Engineer: The target is a DUF3006 domain-containing protein from Paenibacillus: MKDMSQGETQCQIKRSGKIIELDHLTATISINGKAIKVPASKIAAEVENGDLVCWAGSMWTIESNTQSEEQ

The starting antibody Fv, numbered sequentially along each chain (heavy H:, light L:, target unprefixed), is: VH: EVQLVESGGGLVKPGGSLRLSCAASGFTFSENYMHWVRQAPGKGLEWVSSIFPDGGPTYYADSVKGRFTISRDNSGNSLFLQMNSLRVEDTAVYYCARTDRGGSSSTFRRGFDNWGQGTLVTVSS VL: QSVLTQTPSASGTPGQRVTISCSGSRSNIGRSRVYWFQQFPGAAPQLLIYRNNNRASGVPARFSGSKSDTSASLAISGLRSEDEAHYYCAAFDSSSNGYVFGGGTKVTVL

Predicted complex (target, then binder):
């Protein structure tokens, strides 16, 4: 599936958050201290728990790798 | 104990079709991304396709778009690759591999940590 | 013509250090985690390094990975004859929503 939104290197909507839970069904994203749940199918494949993500029009994509649990 | 076993490879003429299967055991298949990666004889690894744990979204390398279809049957612990309009350059060993999505565990996922033995597809006139 | 560019070959004698390079772009290595795989002749690839620099289970400490900007490196210190294999880098590519691999590096132990 090609990206049908703005490119995933562009977060054109200022929706950024941190993944605090992620499994095969759902993700929990902390945005400004509030948690939202989204379907896991809306999270790009490379994203892991603890990553900073942004909405790229059709999926949450990695904004940057966090260093909090890089071991 | 994790096992991935590919099957369905063989000899086929250009323009033909094959369907590959990958049987999974020893892990919870429905929680994992699945991938097809191929390797032409004497050449390097090339990613072919991936599928999300729930059966969608799907992604394909440009070289196979429109010709190959990845699918899965989570109740039967099976991954498939339907290959149509085959070309000589599709000749390769085809591997299936897994990546879990991760969870609330402190253990980081390792991605591509289990591969099958591969199945050979030969496209020759 | 792999998306990631690897050194095609590297060699050393037992005990030496060998370094393999892997060059990509902002859409892959620059944003995403790097994997390294080891492949012996006739066998499936095996995960060697994940998350840029983490060794997979059972991988000896003499293998190490690193990443800077859009490039990655695999180093083998204390080279041993059993390290003779092909090595591949890989990363997720955000522009294609899929994975890209390097062309592979054949490591020869002299």
């Amino acid at each position: 599936m090609k990206d049908m939104s703005q490119g995933e290197t562009q977060c054109q909507i200022k929706r950024s958050g941190k993944i605090i839970e992620l499994d095969h069904l759902t993700a929990t994203i902390s945005i400004n201290g509030k948690a939202i749940k989204v379907p896991a199918s809306k999270i790009a494949a490379e994203v892991e728990n603890g990553d900073l993500v942004c909405w790229a029009g059709s999926m949450w994509t990695i904004e940057s790798n966090t260093q909090s649990e890089e071991q | 104990e994790v096992q991935l076993v590919e099957s369905g490879g063989g000899l086929v003429k250009p323009g033909g079709s094959l369907r590959l299967s990958c049987a999974a055991s020893g892990f919870t298949f429905s929680e994992n991304y699945m991938h097809w990666v191929r390797q032409a004889p004497g050449k390097g690894l090339e990613w072919v396709s991936s599928i999300f744990p729930d059966g969608g979204p799907t992604y394909y390398a440009d070289s196979v778009k429109g010709r190959f279809t990845i699918s899965r049957d989570n109740s039967g612990n099976s991954l498939f690759l339907q290959m149509n309009s085959l070309r000589v350059e599709d000749t390769a060993v085809y591997y299936c591999a897994r990546t879990d999505r991760g969870g609330s565990s402190s253990t980081f996922r390792r991605g591509f940590d289990n591969w099958g033995q591969g199945t050979l597809v030969t496209v020759s006139s | 013509q792999s998306v990631l560019t690897q050194t095609p070959s590297a060699s050393g004698t037992p005990g030496q250090r060998v370094t393999i390079s892997c060059s990509g772009s902002r859409s892959n290595i620059g944003r995403s985690r790097v994997y390294w795989f080891q492949q012996f002749p006739g066998a499936a690839p095996q995960l060697l390094i994940y998350r840029n620099n983490n060794r997979a289970s059972g991988v000896p400490a003499r293998f190490s990975g690193s990443k800077s900007d859009t490039s990655a490196s695999l180093a083998i210190s204390g080279l041993r004859s059993e390290d003779e294999a092909h090595y591949y880098c890989a990363a997720f590519d955000s522009s294609s929503n899929g994975y890209v691999f390097g062309g592979g590096t054949k490591v020869t132990v002299l």

Analyst: All structures and binding effects here are predicted by computation rather than measured in a laboratory.

Engineer: Could H:F108N cost the binder some of its grip?

Analyst: No, the predicted grip stays about the same, so the starting design remains our template. H:Phe108 in CDR-H3 rests against Gln71, while asparagine finds no lasting partner. The pose shifts, and a backbone hydrogen bond to Asn49 passes from H:Gly103 to H:Ser104. The ring's contact appears dispensable.

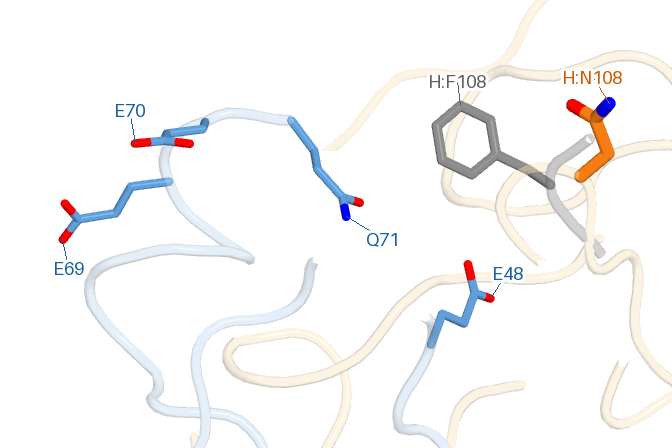
H:F108N, with the old side chain gray, the new one orange, and target Glu48, Glu69, Glu70 and Gln71 blue. The close-ups each come from a single predicted structure, whose polar contacts are dashed; the text counts only contacts that most of the models share.

Engineer: Does H:F52Y/L:A56P improve complementarity at the interface?

Analyst: Yes, predicted binding improves, and this becomes the template. In CDR-H2, H:Tyr52 keeps phenylalanine's packing against Ser41, Ala45 and Met59 and adds hydrogen bonds to the Ile43 and Ala45 backbone. The pose shifts, bringing L:Arg51 against Glu48. Position L:56 in CDR-L2 makes no stable contact either way, so the new hydroxyl is the likelier cause, though neither replacement is isolated.

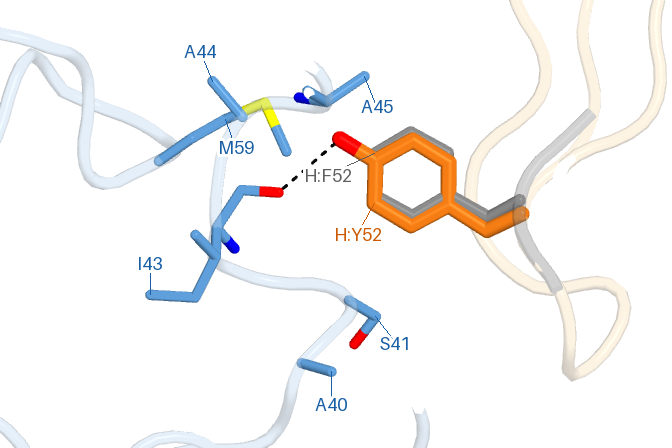
H:F52Y beside target Ser41, Ile43, Ala45 and Met59.

Engineer: Where does H:Y52L/H:G102H/L:R51Y stand relative to the template?

Analyst: Far behind in predicted binding. It removes the ring and hydroxyl of H:Tyr52 and the charge that pairs L:Arg51, in CDR-L2, with Glu48. It also enlarges H:Gly102 in CDR-H3, which grazes Leu22 and Asp23. No reliable pose emerges, so the new contacts are unknown and the blame cannot be divided.

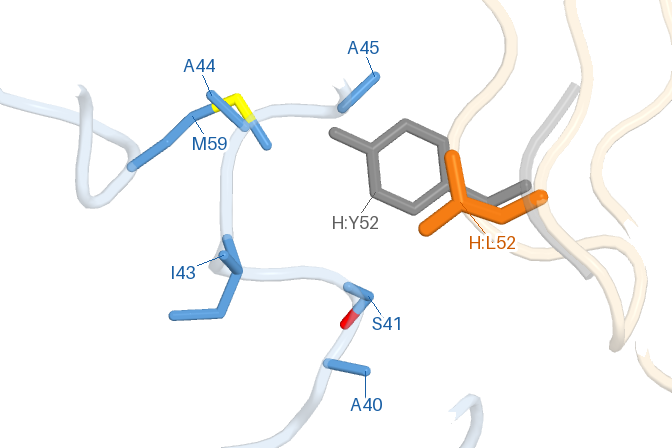
H:Y52L laid onto the earlier pose, with target Ser41, Ile43, Ala45 and Met59.

Engineer: How would L:R31P change the interaction?

Analyst: It is predicted to weaken it. L:Arg31 in CDR-L1 hydrogen-bonds to the Ile62 backbone and lies against Ser64, whereas proline only brushes Ile62. Proline has little reach and restricts the loop's backbone, and either property could explain the loss.

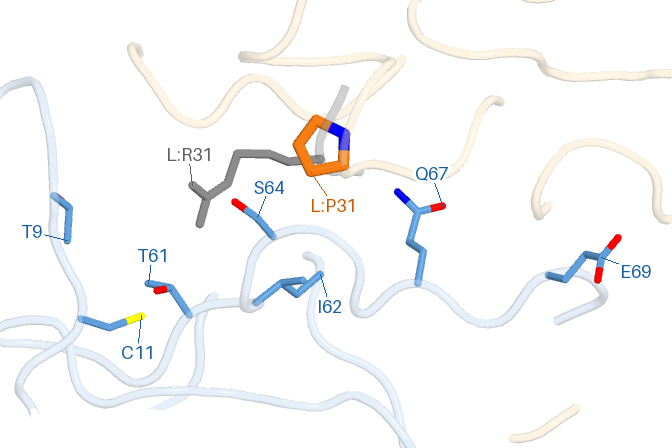
L:R31P near target Thr61, Ile62 and Ser64.

Engineer: True or false: H:Y52N/H:G102M would cost some binding.

Analyst: True, predicted binding falls. Asparagine is polar but probably too small to reproduce both the packing and the backbone bonds of H:Tyr52, while methionine adds bulk near Leu22 and Asp23. The pose is too uncertain to show which matters.

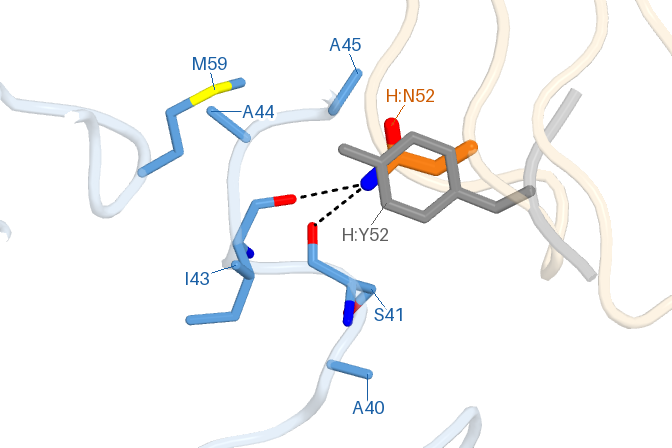
H:Y52N with target Ser41, Ile43, Ala45 and Met59.

Engineer: Is H:S30A an upgrade?

Analyst: No, more of a sidegrade in the predictions, so the template stays. Serine and alanine at this CDR-H1 position both just skim His24, suggesting that the hydroxyl contributes little.

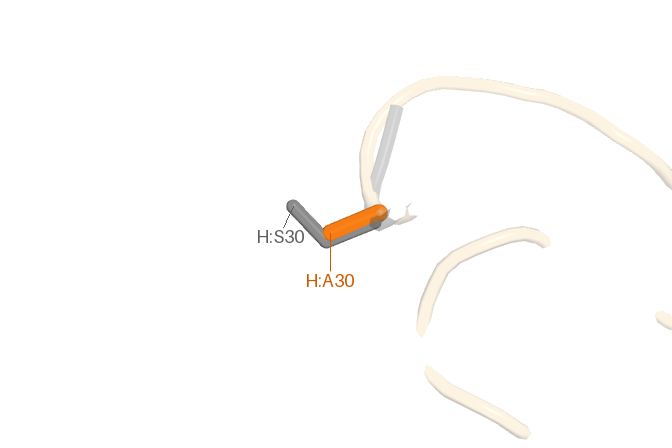
H:S30A, with no target residue close enough to draw.

Engineer: Could H:Y33K/H:Y52I/L:R31F loosen the grip?

Analyst: Yes, the modelled grip loosens, and the pose is different. H:Lys33 in CDR-H1 trades tyrosine's packing on Ala45 for hydrogen bonds to the Ala45 and Glu46 backbone and a salt bridge with Glu48. H:Ile52 leaves the tyrosine's site for Leu22, and L:Phe31 meets Glu8 and Thr9 instead of Ile62 and Ser64. The new polar contacts apparently cannot make up for the lost arrangement.

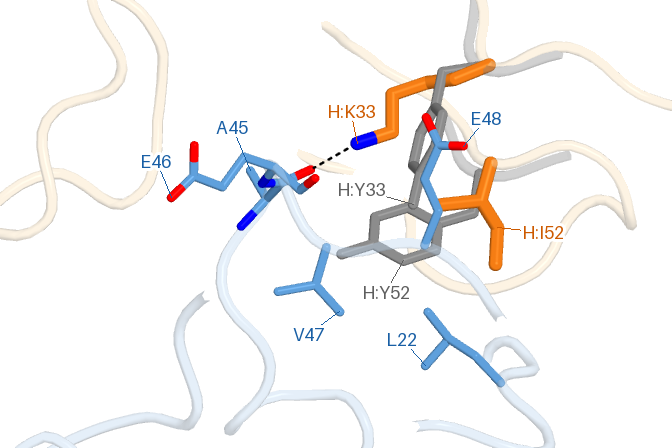
H:Y33K/H:Y52I, with the old binder laid onto the new pose, near target Leu22, Ala45, Glu46 and Glu48.

Engineer: Does H:Y33F/H:Y52R make the surfaces fit better?

Analyst: No, predicted binding is far worse, with no dependable pose. Phenylalanine preserves the ring that H:Tyr33 sets against Ala45, but arginine puts a flexible, charged chain where H:Tyr52 meets Ser41, Ala45 and Met59. That more drastic replacement is the likelier culprit, though this design cannot separate them.

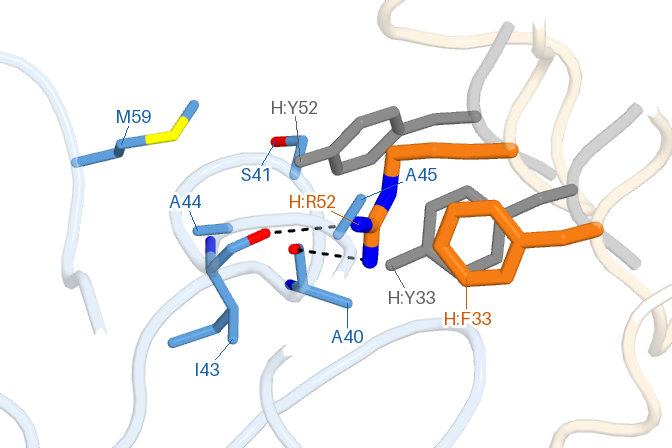
H:Y33F/H:Y52R beside target Ser41, Ile43, Ala45 and Met59.

Engineer: Where does H:P57G stand against the template?

Analyst: Behind it in predicted binding. H:Pro57 in CDR-H2 sits against Ser41, which glycine hardly reaches. The pose shifts, adding contacts from H:Tyr52 to Ala40 and from H:Tyr59 to Met59, but these do not seem to compensate. Proline may supply both a packing surface and a stiffer loop.

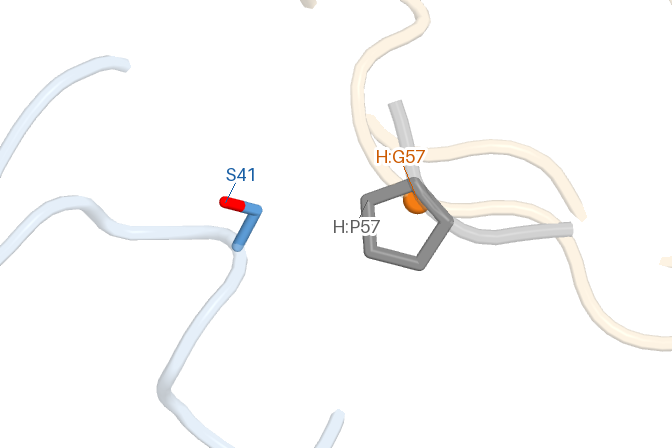
H:P57G beside target Ser41.

Engineer: How would H:R101W affect the interaction?

Analyst: It is expected to strengthen it, and this becomes the template. H:Arg101 in CDR-H3 lies against Leu22 and Asp23 and hydrogen-bonds to the Ile43 backbone. Tryptophan gives up that bond but spreads its broad ring over Leu22, Asp23 and His24. Elsewhere, L:Tyr35 and L:Tyr99 gain hydrogen bonds to Glu46, so part of the benefit may be indirect.

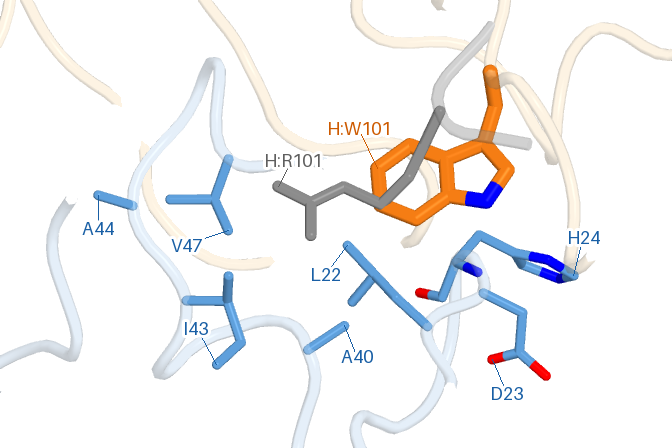
H:R101W with target Leu22, Asp23, His24 and Ile43.

Engineer: True or false: L:R31K would sacrifice some binding.

Analyst: False; predicted binding is retained, though the template keeps arginine. Lysine still rests on Ser64 but loses the hydrogen bond to the Ile62 backbone. That bond therefore looks optional, and its loss alone probably does not explain the proline result.

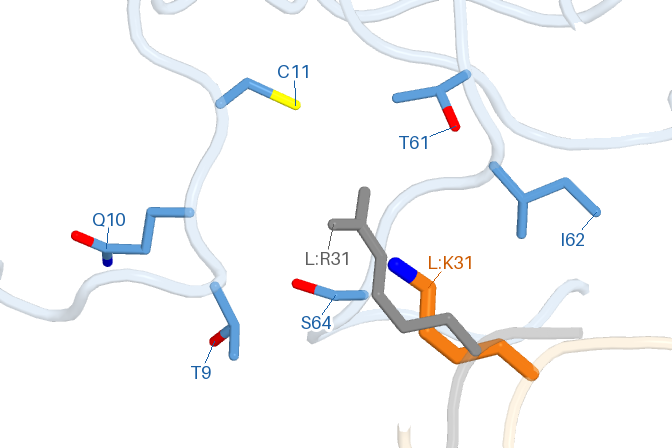
L:R31K near target Thr61, Ile62 and Ser64.

Engineer: Is H:T107S an upgrade?

Analyst: No, it is a predicted sidegrade and is not carried forward. Neither threonine nor serine at this CDR-H3 position holds a contact with the target, so the missing methyl group seems unimportant.

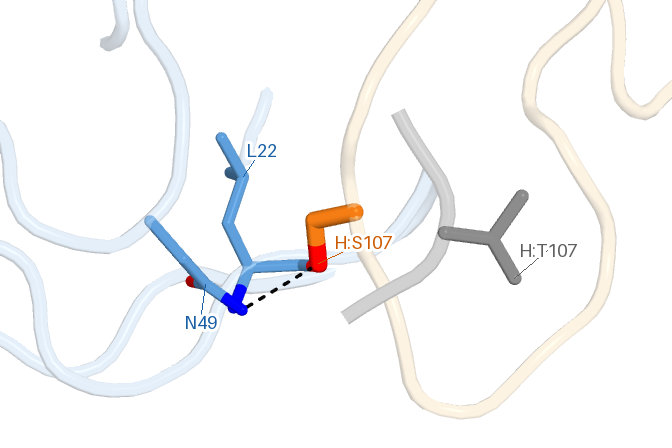
H:T107S, with the old binder laid onto the new pose, near target Leu22 and Asn49.

Engineer: Could H:Y33F/H:W101R/H:G103S cost some grip?

Analyst: No, the predicted grip tightens, and all three enter the template. The restored H:Arg101 lies along Leu22, Asp23, His24 and Ile43, now hydrogen-bonding to the backbone of Ala40, Ile43 and Ala44. H:Phe33 keeps the Ala45 contact, and H:Ser103 in CDR-H3, like glycine, only grazes Leu22 and Asn49. H:Arg109 gains a salt bridge with Glu48, while some light-chain contacts with Glu46 disappear. Since tryptophan beats arginine in the earlier setting, the accompanying replacements may help arginine settle, but none is isolated.

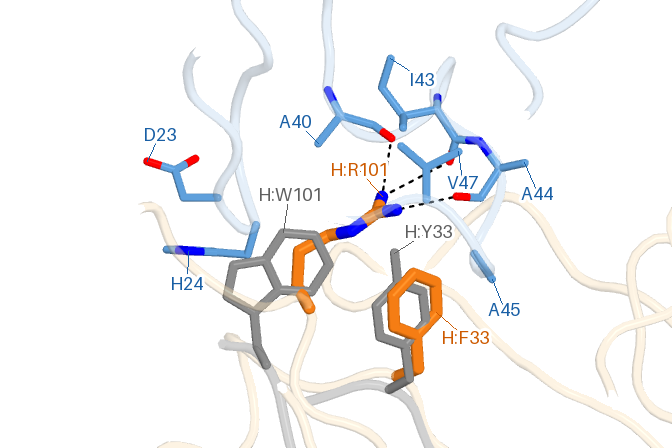
H:Y33F/H:W101R with target His24, Ala40, Ile43, Ala44 and Ala45.

Engineer: Does L:R33H improve complementarity?

Analyst: No, computed binding worsens sharply. L:Arg33 in CDR-L1 forms salt bridges with both Glu48 and Asp51. Histidine, shorter and mostly neutral, still touches Glu48 and hydrogen-bonds to Asp51, but makes neither bridge. H:Arg109 loses its bridge to Glu48 too. This acidic patch seems to need a positive charge with long reach.

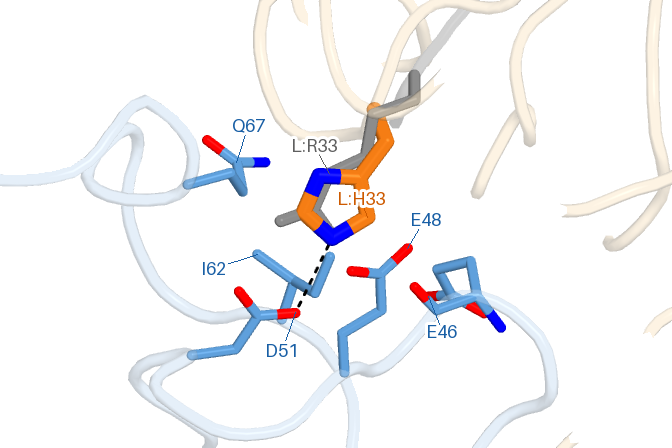
L:R33H beside target Glu46, Glu48 and Asp51.

Engineer: Where does H:D100P stand relative to the template?

Analyst: Ahead in predicted binding, so it becomes the template. The contacts do not explain why: neither residue at this CDR-H3 position steadily touches the target, and H:Arg101 even loses its bond to Ala40. Proline might brace the loop, or removing a negative charge might suit the acidic site.

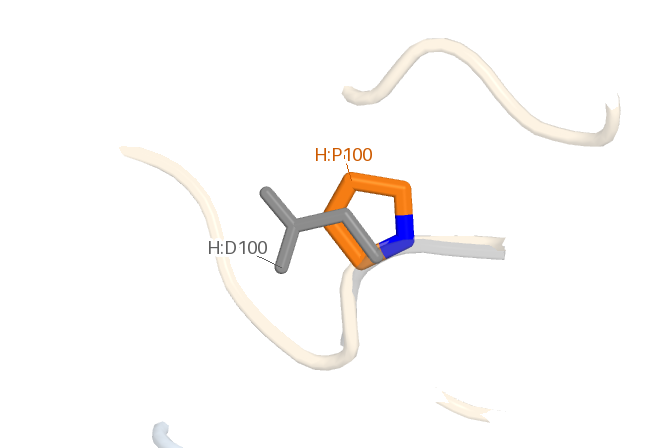
H:D100P, with no target residue near enough to show.

Engineer: How would H:S30H/L:R31Y change the interaction?

Analyst: By prediction, it likely wouldn't change its strength, and the template stays. H:His30 meets His24 more fully than serine does, and L:Tyr31 keeps the backbone bond to Ile62 while also leaning on that residue. H:Arg101 gains a bond to the Ala45 backbone, but L:Arg33 loses its packing against Glu48. Extra contacts need not bring a net benefit.

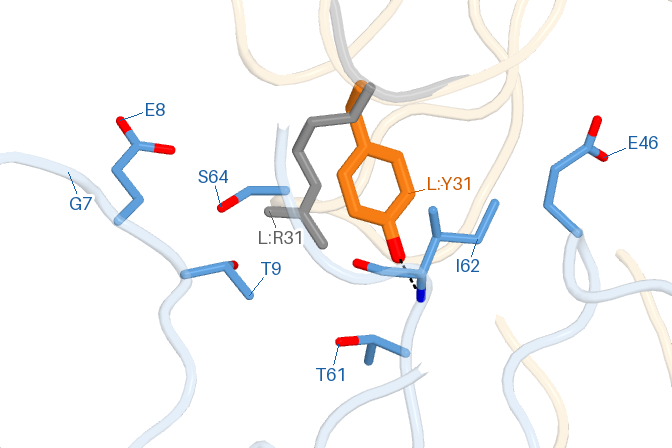
L:R31Y near target Thr9, Ile62 and Ser64.

Engineer: True or false: H:R101L/L:R31S would cost some binding.

Analyst: True, and the predicted loss is large. H:Leu101 still touches Asp23 and His24, but loses the packing on Leu22 and Ile43 and cannot donate arginine's hydrogen bonds to the Ile43, Ala44 and Val47 backbone. L:Ser31 swaps the Ile62 bond for contact with Ser64, and H:Arg109 loses its Glu48 salt bridge despite gaining backbone bonds. Leucine is a plausible cause, though serine may share the blame.

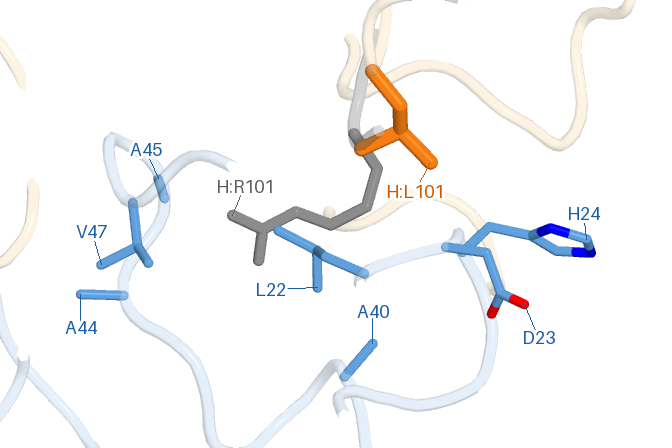
H:R101L with target Leu22, Asp23, His24, Ala44 and Val47.

Engineer: Which design is best overall?

Analyst: The one carrying H:Y33F/H:F52Y/H:D100P/H:G103S/L:A56P, predicted to bind far better than the start: VH: EVQLVESGGGLVKPGGSLRLSCAASGFTFSENFMHWVRQAPGKGLEWVSSIYPDGGPTYYADSVKGRFTISRDNSGNSLFLQMNSLRVEDTAVYYCARTPRGSSSSTFRRGFDNWGQGTLVTVSS VL: QSVLTQTPSASGTPGQRVTISCSGSRSNIGRSRVYWFQQFPGAAPQLLIYRNNNRPSGVPARFSGSKSDTSASLAISGLRSEDEAHYYCAAFDSSSNGYVFGGGTKVTVL

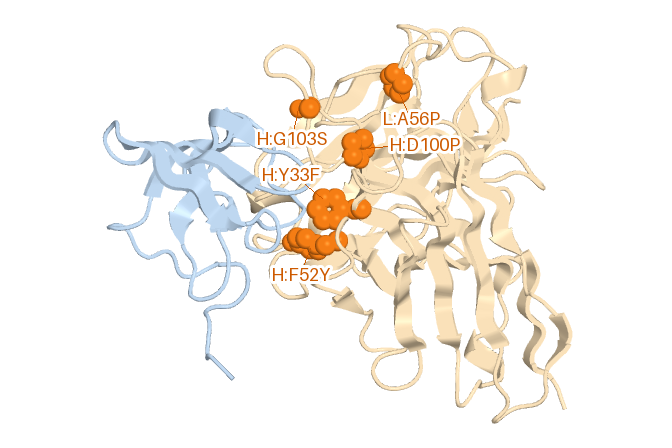
The final complex, with the target pale blue, the binder pale orange and side chains that differ from the start as orange spheres.

Engineer: What does this target want from a binder?

Analyst: The predictions favor hydrogen-bond donors facing the target's backbone from Ile43 to Val47, and positive charge facing Glu48 and Asp51. Tyrosine suits H:52, combining ring packing with backbone bonds. Position H:101 favors a large side chain across Leu22, Asp23 and His24: tryptophan serves, as does arginine in the final setting. Arginine at L:33 bridges Glu48 and Asp51, supported at Glu48 by H:Arg109 and L:Arg51.

Around these, the favored design has an aromatic ring at H:33 against Ala45 and prolines at H:57 and H:100. Positions H:30, H:107 and H:108 tolerate the replacements tried, and L:31 accepts lysine or, alongside H:His30, tyrosine.

The predictions argue against histidine at L:33, proline at L:31 and glycine at H:57. With less certainty, because those replacements come in combinations, they also disfavor leucine at H:101 and giving up the aromatic ring at H:52.